Biochemist: An arginine on one of the target's helices pairs with acidic side chains from two different binder loops. What are the molecules?

Structural biologist: The target is an archaeal DUF4258 domain-containing protein, and the binder is a nanobody. Every structure and outcome here is a computer prediction, with nothing measured at the bench.

Biochemist: The target's sequence is MEFVNKFNRNIRLTNERWKHITDTHPELQNLLNELGGALKEPEIVKNSVNNEDVVLFYRFYEHIYKGKYMCVVVKLNDELIITAYITDRIKRGEVVWKKN

The nanobody starts as EVQLVESGGGLVQPGGSLRLSCAASGRTSILEAMAWFRQAPGQEREFVAGIILDLDTTLYADSVRGRFTNSRDNSKNTLYLQMNSLRAEDTAVYYCAAMRLGSPLDPDDPEDYSYWGQGTLVTVSS

Predicted starting complex, target first:
Amino acid sequence: MEFVNKFNRNIRLTNERWKHITDTHPELQNLLNELGGALKEPEIVKNSVNNEDVVLFYRFYEHIYKGKYMCVVVKLNDELIITAYITDRIKRGEVVWKKN
Amino acid sequence: EVQLVESGGGLVQPGGSLRLSCAASGRTSILEAMAWFRQAPGQEREFVAGIILDLDTTLYADSVRGRFTNSRDNSKNTLYLQMNSLRAEDTAVYYCAAMRLGSPLDPDDPEDYSYWGQGTLVTVSS
């Protein structure tokens, strides 16, 4: 599977990687569209601290547990989704992009 | 439970090399990632290098890229850090850390790591 992110790059998600993600974060099994939406239309994008290669894409969804963020973690140089999860919190890091 | 034991620290001259080892034991099948962090006196603990175990993908802090190499021996559950071209600013206590499956996976964030070794001191001095 491939997703176009906010920066117009194709980011890969293999079926094997998706199975790993849903095995470790079972709440994501029906949220693949929301994962794609967080990449394409995020609210905040951050670098990981001290590592420009790891980028975190956040989007808020009111229908996820009465309002939570989808976070998608990307290794940018490999154009690969490392993981995704649902969270209340936005991690520290340098803001790469922010909506409005 | 997981136990991590570091070894290989010591005194080395600038430009020298060291190899650190981290032996993992216990329920290592519950781990998502392993990493090296370091802490110099008066500084916060900082990410050095890591590996995402299922992907076998390595990550490096910008300050060590090109000088340090992560590797591992799956048969021994051991993570290695080869440190080349060492500098005085590399002087620190080096810690091995491991992250559980299901953690929010930011490899650089020490709060995402549940297991920590005792540390091994690396001193780079003339």

Structural biologist: That arginine is R17. Numbering runs sequentially along each chain, without antibody conventions. Swapped residues are always the binder's, and the residues they touch are the target's.

Biochemist: The first step is T57I+T58G+G102V+D108V. In CDR2, T57 rests on K75 and T58 grazes it. In CDR3, G102 brushes T24 and H25, while D108 hydrogen-bonds to S48. Gain or loss?

Structural biologist: A large predicted loss, with no reliable pose. Valine cannot make aspartate's side-chain hydrogen bond, but any of the swaps could be responsible.

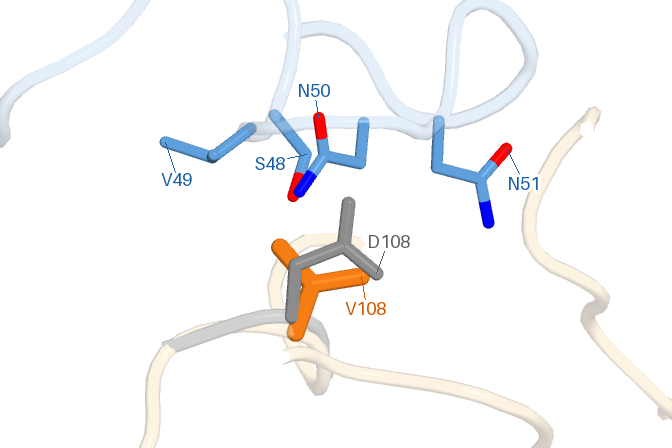
D108V laid onto the earlier pose near target S48 and V49, with the old side chain gray, the new one orange and target residues blue. Here and below, any dashes link polar atoms that lie close in one sampled model; a bond that most other predictions lack is treated as absent in the text.

Biochemist: L55 in CDR2 lies against R17 and L80, and D108 against S48 and V49. Would L55F+D108S be preferred?

Structural biologist: No, the starting design is predicted to bind far better. The variant's placement is uncertain; perhaps a ring crowds position 55.

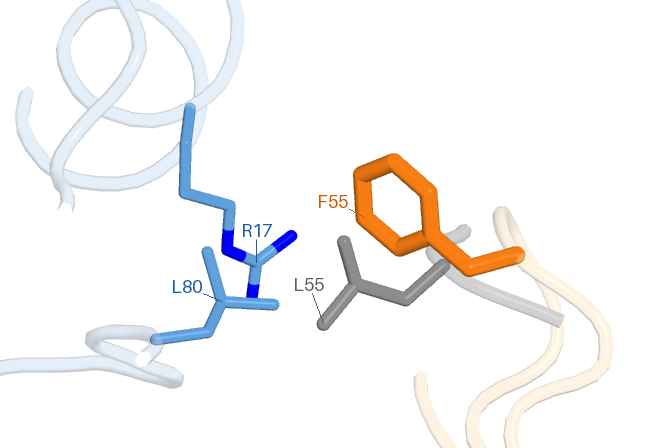
L55F laid onto the earlier pose, beside target R17 and L80.

Biochemist: I52 in CDR2 touches I82, and D106 in CDR3 hydrogen-bonds to S48. Would I52A+D106V compromise the hold?

Structural biologist: Yes, severely, in the prediction. No convincing complex emerges, plausibly because a greasy contact shrinks and a hydrogen-bonding group disappears.

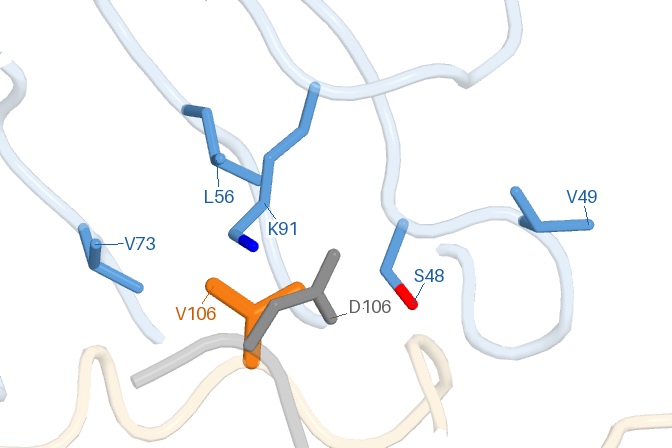
D106V near target S48, L56 and K91.

Biochemist: L55D+S103Y changes that leucine by R17 and L80, and a CDR3 serine skimming H25. Keep or drop?

Structural biologist: Drop it; predicted binding falls sharply, without a dependable pose. Aspartate may suit L80 poorly, or tyrosine may lack room.

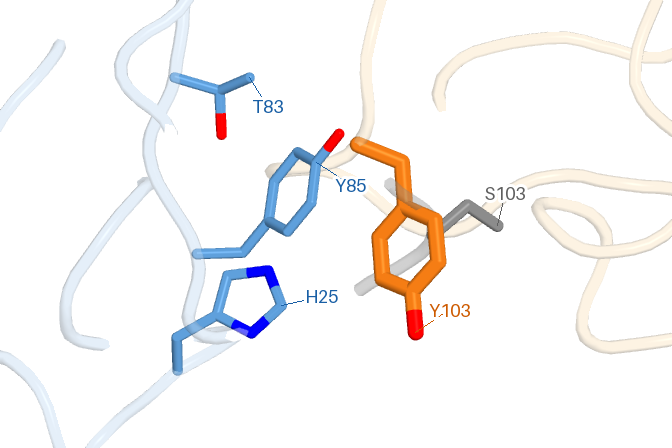
S103Y near target H25, T83 and Y85.

Biochemist: S103T+L105F changes the same serine and the CDR3 leucine lying on I82 and T83. Would binding suffer?

Structural biologist: No, predicted binding improves greatly, making this the best design so far. F105 keeps those contacts and adds a backbone hydrogen bond to Y85, while T103 still only skims H25. The ring probably seats the loop better against the strand, though the swaps aren't separated.

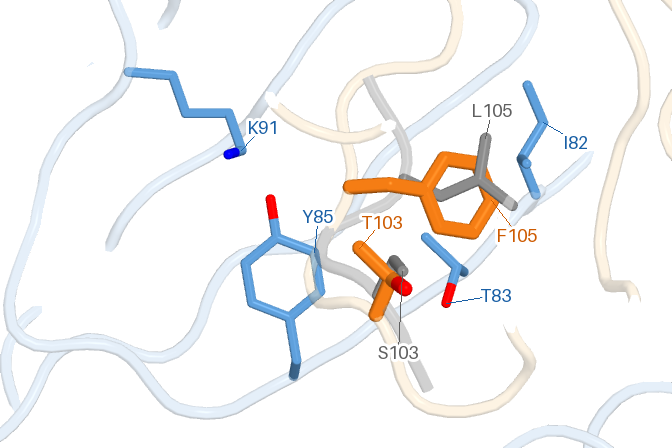
L105F+S103T by target I82, T83, Y85 and K91.

Biochemist: F105E+E111Q replaces that ring and a CDR3 glutamate with no steady partner. Is the target bound less tightly?

Structural biologist: Much less tightly, as modelled. E105 hydrogen-bonds to T83 but loses I82 and Y85, and binder E32 loses its salt bridge to R17. A charge seems a poor substitute for the ring.

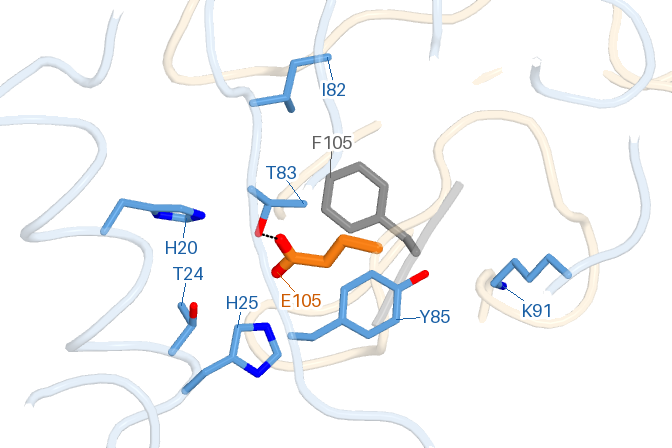
F105E near target I82, T83 and Y85.

Biochemist: T57I+P110A alters the threonine on K75 and a CDR3 proline without steady contact. Does that help or hurt?

Structural biologist: It helps predicted binding and becomes the best design so far. I57 reaches L80 as well as K75, while A110 stays clear, so added hydrophobic contact is the likely reason. Evidently T57I can be tolerated, despite the first step.

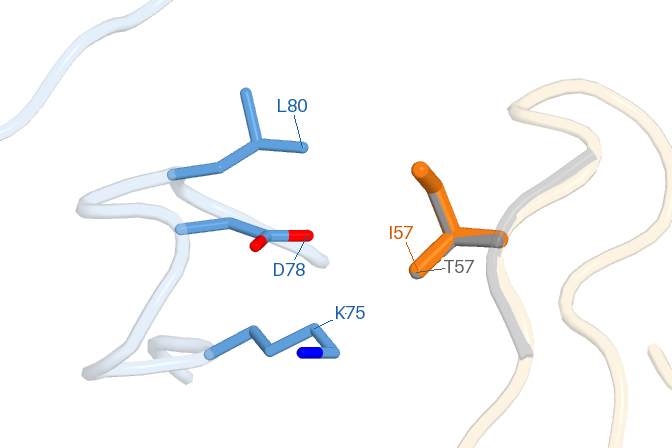
T57I near target K75, D78 and L80.

Biochemist: F105 sits on I82 and T83, and D112 in CDR3 forms a salt bridge with K91. Is F105T+D112N preferable?

Structural biologist: No, the best design so far is strongly favored computationally. The variant finds no credible pose, perhaps from losing both ring and charge.

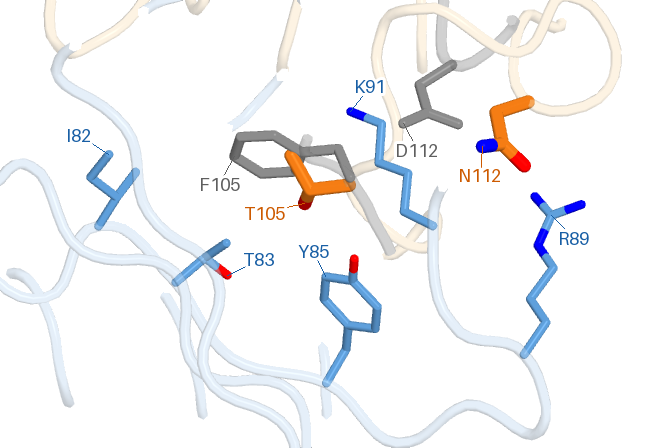
F105T+D112N near target I82, T83, Y85 and K91.

Biochemist: E32 in CDR1 engages R17 and H20, I52 touches I82, and T58 and D109 graze K75 and K91 respectively. Would E32Y+I52E+T58W+D109W weaken the grip?

Structural biologist: Very much, by prediction, and the placement is unresolved. Removing R17's partner and putting charge against I82 are both suspects.

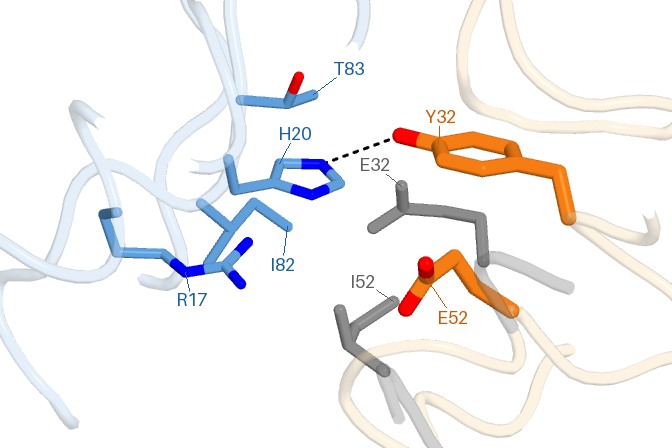
E32Y+I52E near target R17, H20 and I82.

Biochemist: Take L55Y+D106E+P107Y+D108Q. L55 meets R17 and L80, P107 meets V54, both aspartates hydrogen-bond to S48, and D108 also bonds to N51. Worth keeping?

Structural biologist: No, modelled binding is far poorer, with no trustworthy pose. Every replacement is larger, so crowding is possible.

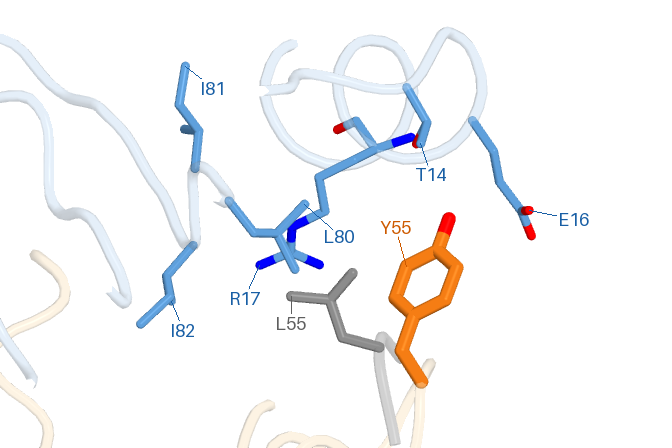
L55Y laid onto the earlier pose, near target R17, L80 and I82.

Biochemist: T103 brushes H25, while P104 lies on Y85 and its backbone bonds to K91. Does binding suffer with T103H+P104L?

Structural biologist: Yes, heavily, in the model. L104 still touches Y85, but the K91 bond goes, the pose shifts, and binder E32 releases R17 and H20. Proline's rigidity may hold the loop in shape.

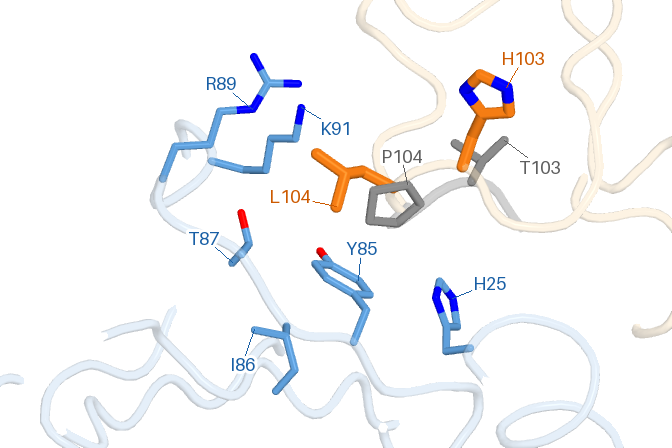
P104L+T103H near target H25, Y85 and K91.

Biochemist: F105N+D108E changes the ring on I82 and T83 and the aspartate bonded to S48 and N51. Is the hold looser?

Structural biologist: Far looser, the prediction says, and no pose is convincing. Asparagine probably cannot replace the ring's nonpolar surface.

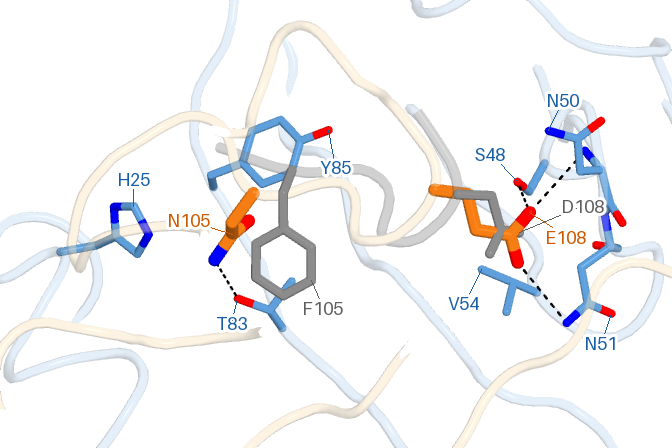
D108E+F105N near target S48, N51, T83 and Y85.

Biochemist: P104Y+F105Q changes the proline on Y85 and its neighbor on I82 and T83. Gain or loss?

Structural biologist: A large computed loss. They trade partners: Y104 takes I82 and T83, and Q105 takes Y85 and K91. Binder E32 loses its R17 salt bridge, suggesting that the rearrangement disturbs the wider fit.

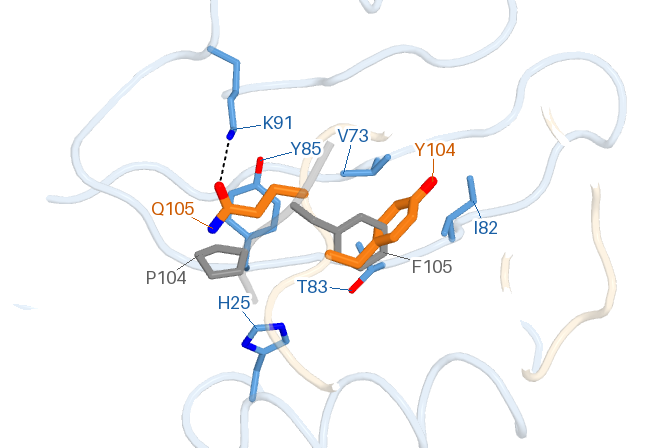
F105Q+P104Y near target I82, T83, Y85 and K91.

Biochemist: D54 in CDR2 pairs with R17, L59 touches K75, F105 covers I82 and T83, and D109 grazes K91. Would D54E+L59V+F105N+D109S be favored?

Structural biologist: No, it is predicted to be much worse and has no settled pose. The ring's removal is again a suspect, though not isolated.

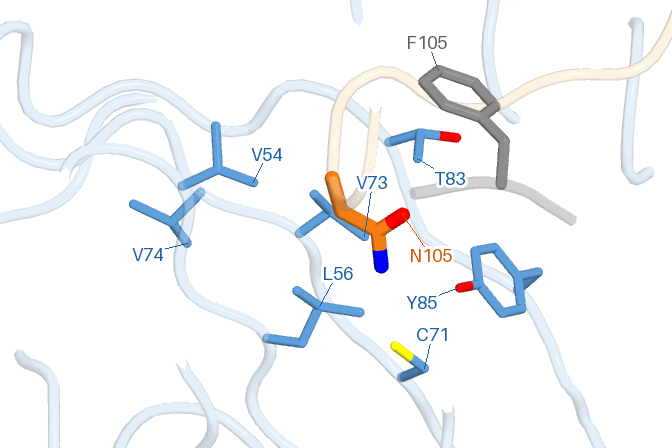
F105N laid onto the earlier pose, near target V73, T83 and Y85.

Biochemist: Consider I30S+L55G+M99I+D108G. I30 in CDR1 and M99 in CDR3 lack steady contacts, L55 touches R17 and L80, and D108 bonds to S48 and N51. Is the hold compromised?

Structural biologist: Unlikely; it is predicted to tighten, and this becomes the best design so far. G55 makes no steady contact, but G108 bonds to S48 through its backbone. Binder D54 gains a backbone bond to R17, and framework F47 reaches target N50 and N51. The glycines may let the loops settle closer, though no single swap can be credited.

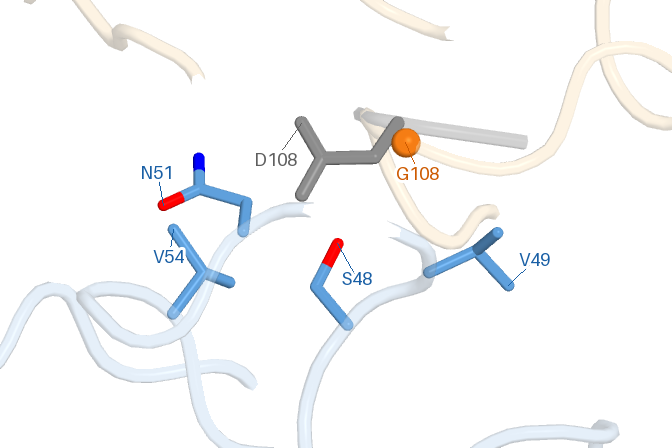
D108G near target S48, V49 and N51.

Biochemist: D54 pairs with R17, T103 skims H25, and D106 and G108 bond to S48. Keep or drop D54S+T103H+D106Y+G108M?

Structural biologist: Either way; predicted binding is about the same, so it isn't carried forward. S54 hydrogen-bonds to R17 and H20, Y106 spreads across S48, V54, L56 and K91, and M108 touches S48, N51 and V54. These contacts may offset the lost salt bridge. Position 108 can evidently accommodate bulk.

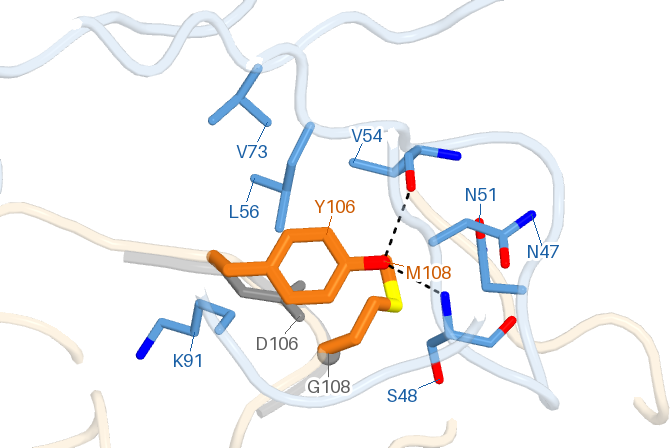
D106Y+G108M near target S48, N51, V54, L56 and K91.

Biochemist: I57 now rests on R17 and L80, T103 is by H25, P104 on Y85 and G108 at S48. Would I57T+T103G+P104G+G108D hurt?

Structural biologist: Yes, a steep predicted drop, with no reliable placement. Adjacent glycines may slacken CDR3, while threonine offers L80 less nonpolar surface.

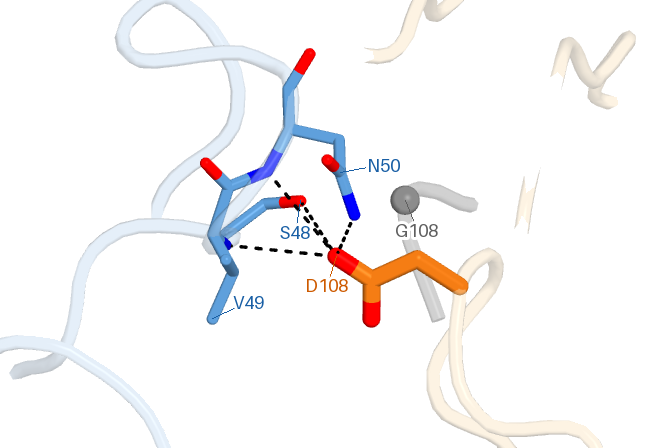
G108D near target S48, V49 and N50.

Biochemist: D54 pairs with R17, P104 lies on Y85, D106 bonds to S48, and D112 pairs with K91. Is binding weaker after D54H+P104L+D106E+D112R?

Structural biologist: Much weaker, as computed, and the pose shifts. E106 finds K46 but leaves S48, and the salt bridges from 54 and 112 vanish. Arginine beside K91 is probably repelled.

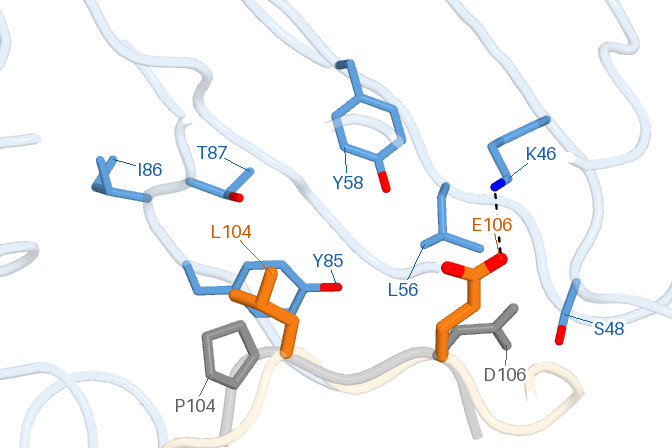
D106E+P104L near target K46, S48, L56 and Y85.

Biochemist: Which design is best overall?

Structural biologist: The one combining S103T+L105F, T57I+P110A and I30S+L55G+M99I+D108G. It is predicted to bind far better than the start, with a confidently modelled interface. Its sequence is EVQLVESGGGLVQPGGSLRLSCAASGRTSSLEAMAWFRQAPGQEREFVAGIILDGDITLYADSVRGRFTNSRDNSKNTLYLQMNSLRAEDTAVYYCAAIRLGTPFDPGDAEDYSYWGQGTLVTVSS

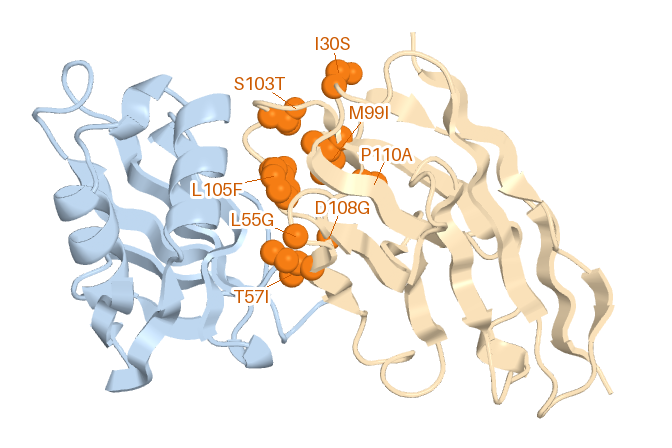
The final complex, with the target pale blue, the binder pale orange and the changed side chains as orange spheres.

Biochemist: So what does this target want?

Structural biologist: The predictions favor hydrophobic side chains over its strands: binder F105 on target T83, I52 on I82, I57 on L80, and P104 on Y85. Around these, they favor acids facing positive charges: binder E32 and D54 at target R17, D109 at R92, and D112 at K91. Hydrogen bonds to the target's S48 loop come from binder D106 and the G108 backbone. Serine at 54, tyrosine at 106 and methionine at 108 appear tolerated together.

They disfavor polar replacements at binder 105, losing proline at 104, shrinking or charging 52, and rings or aspartate at 55, where glycine is accepted. Since every step combines swaps, each preference remains an inference.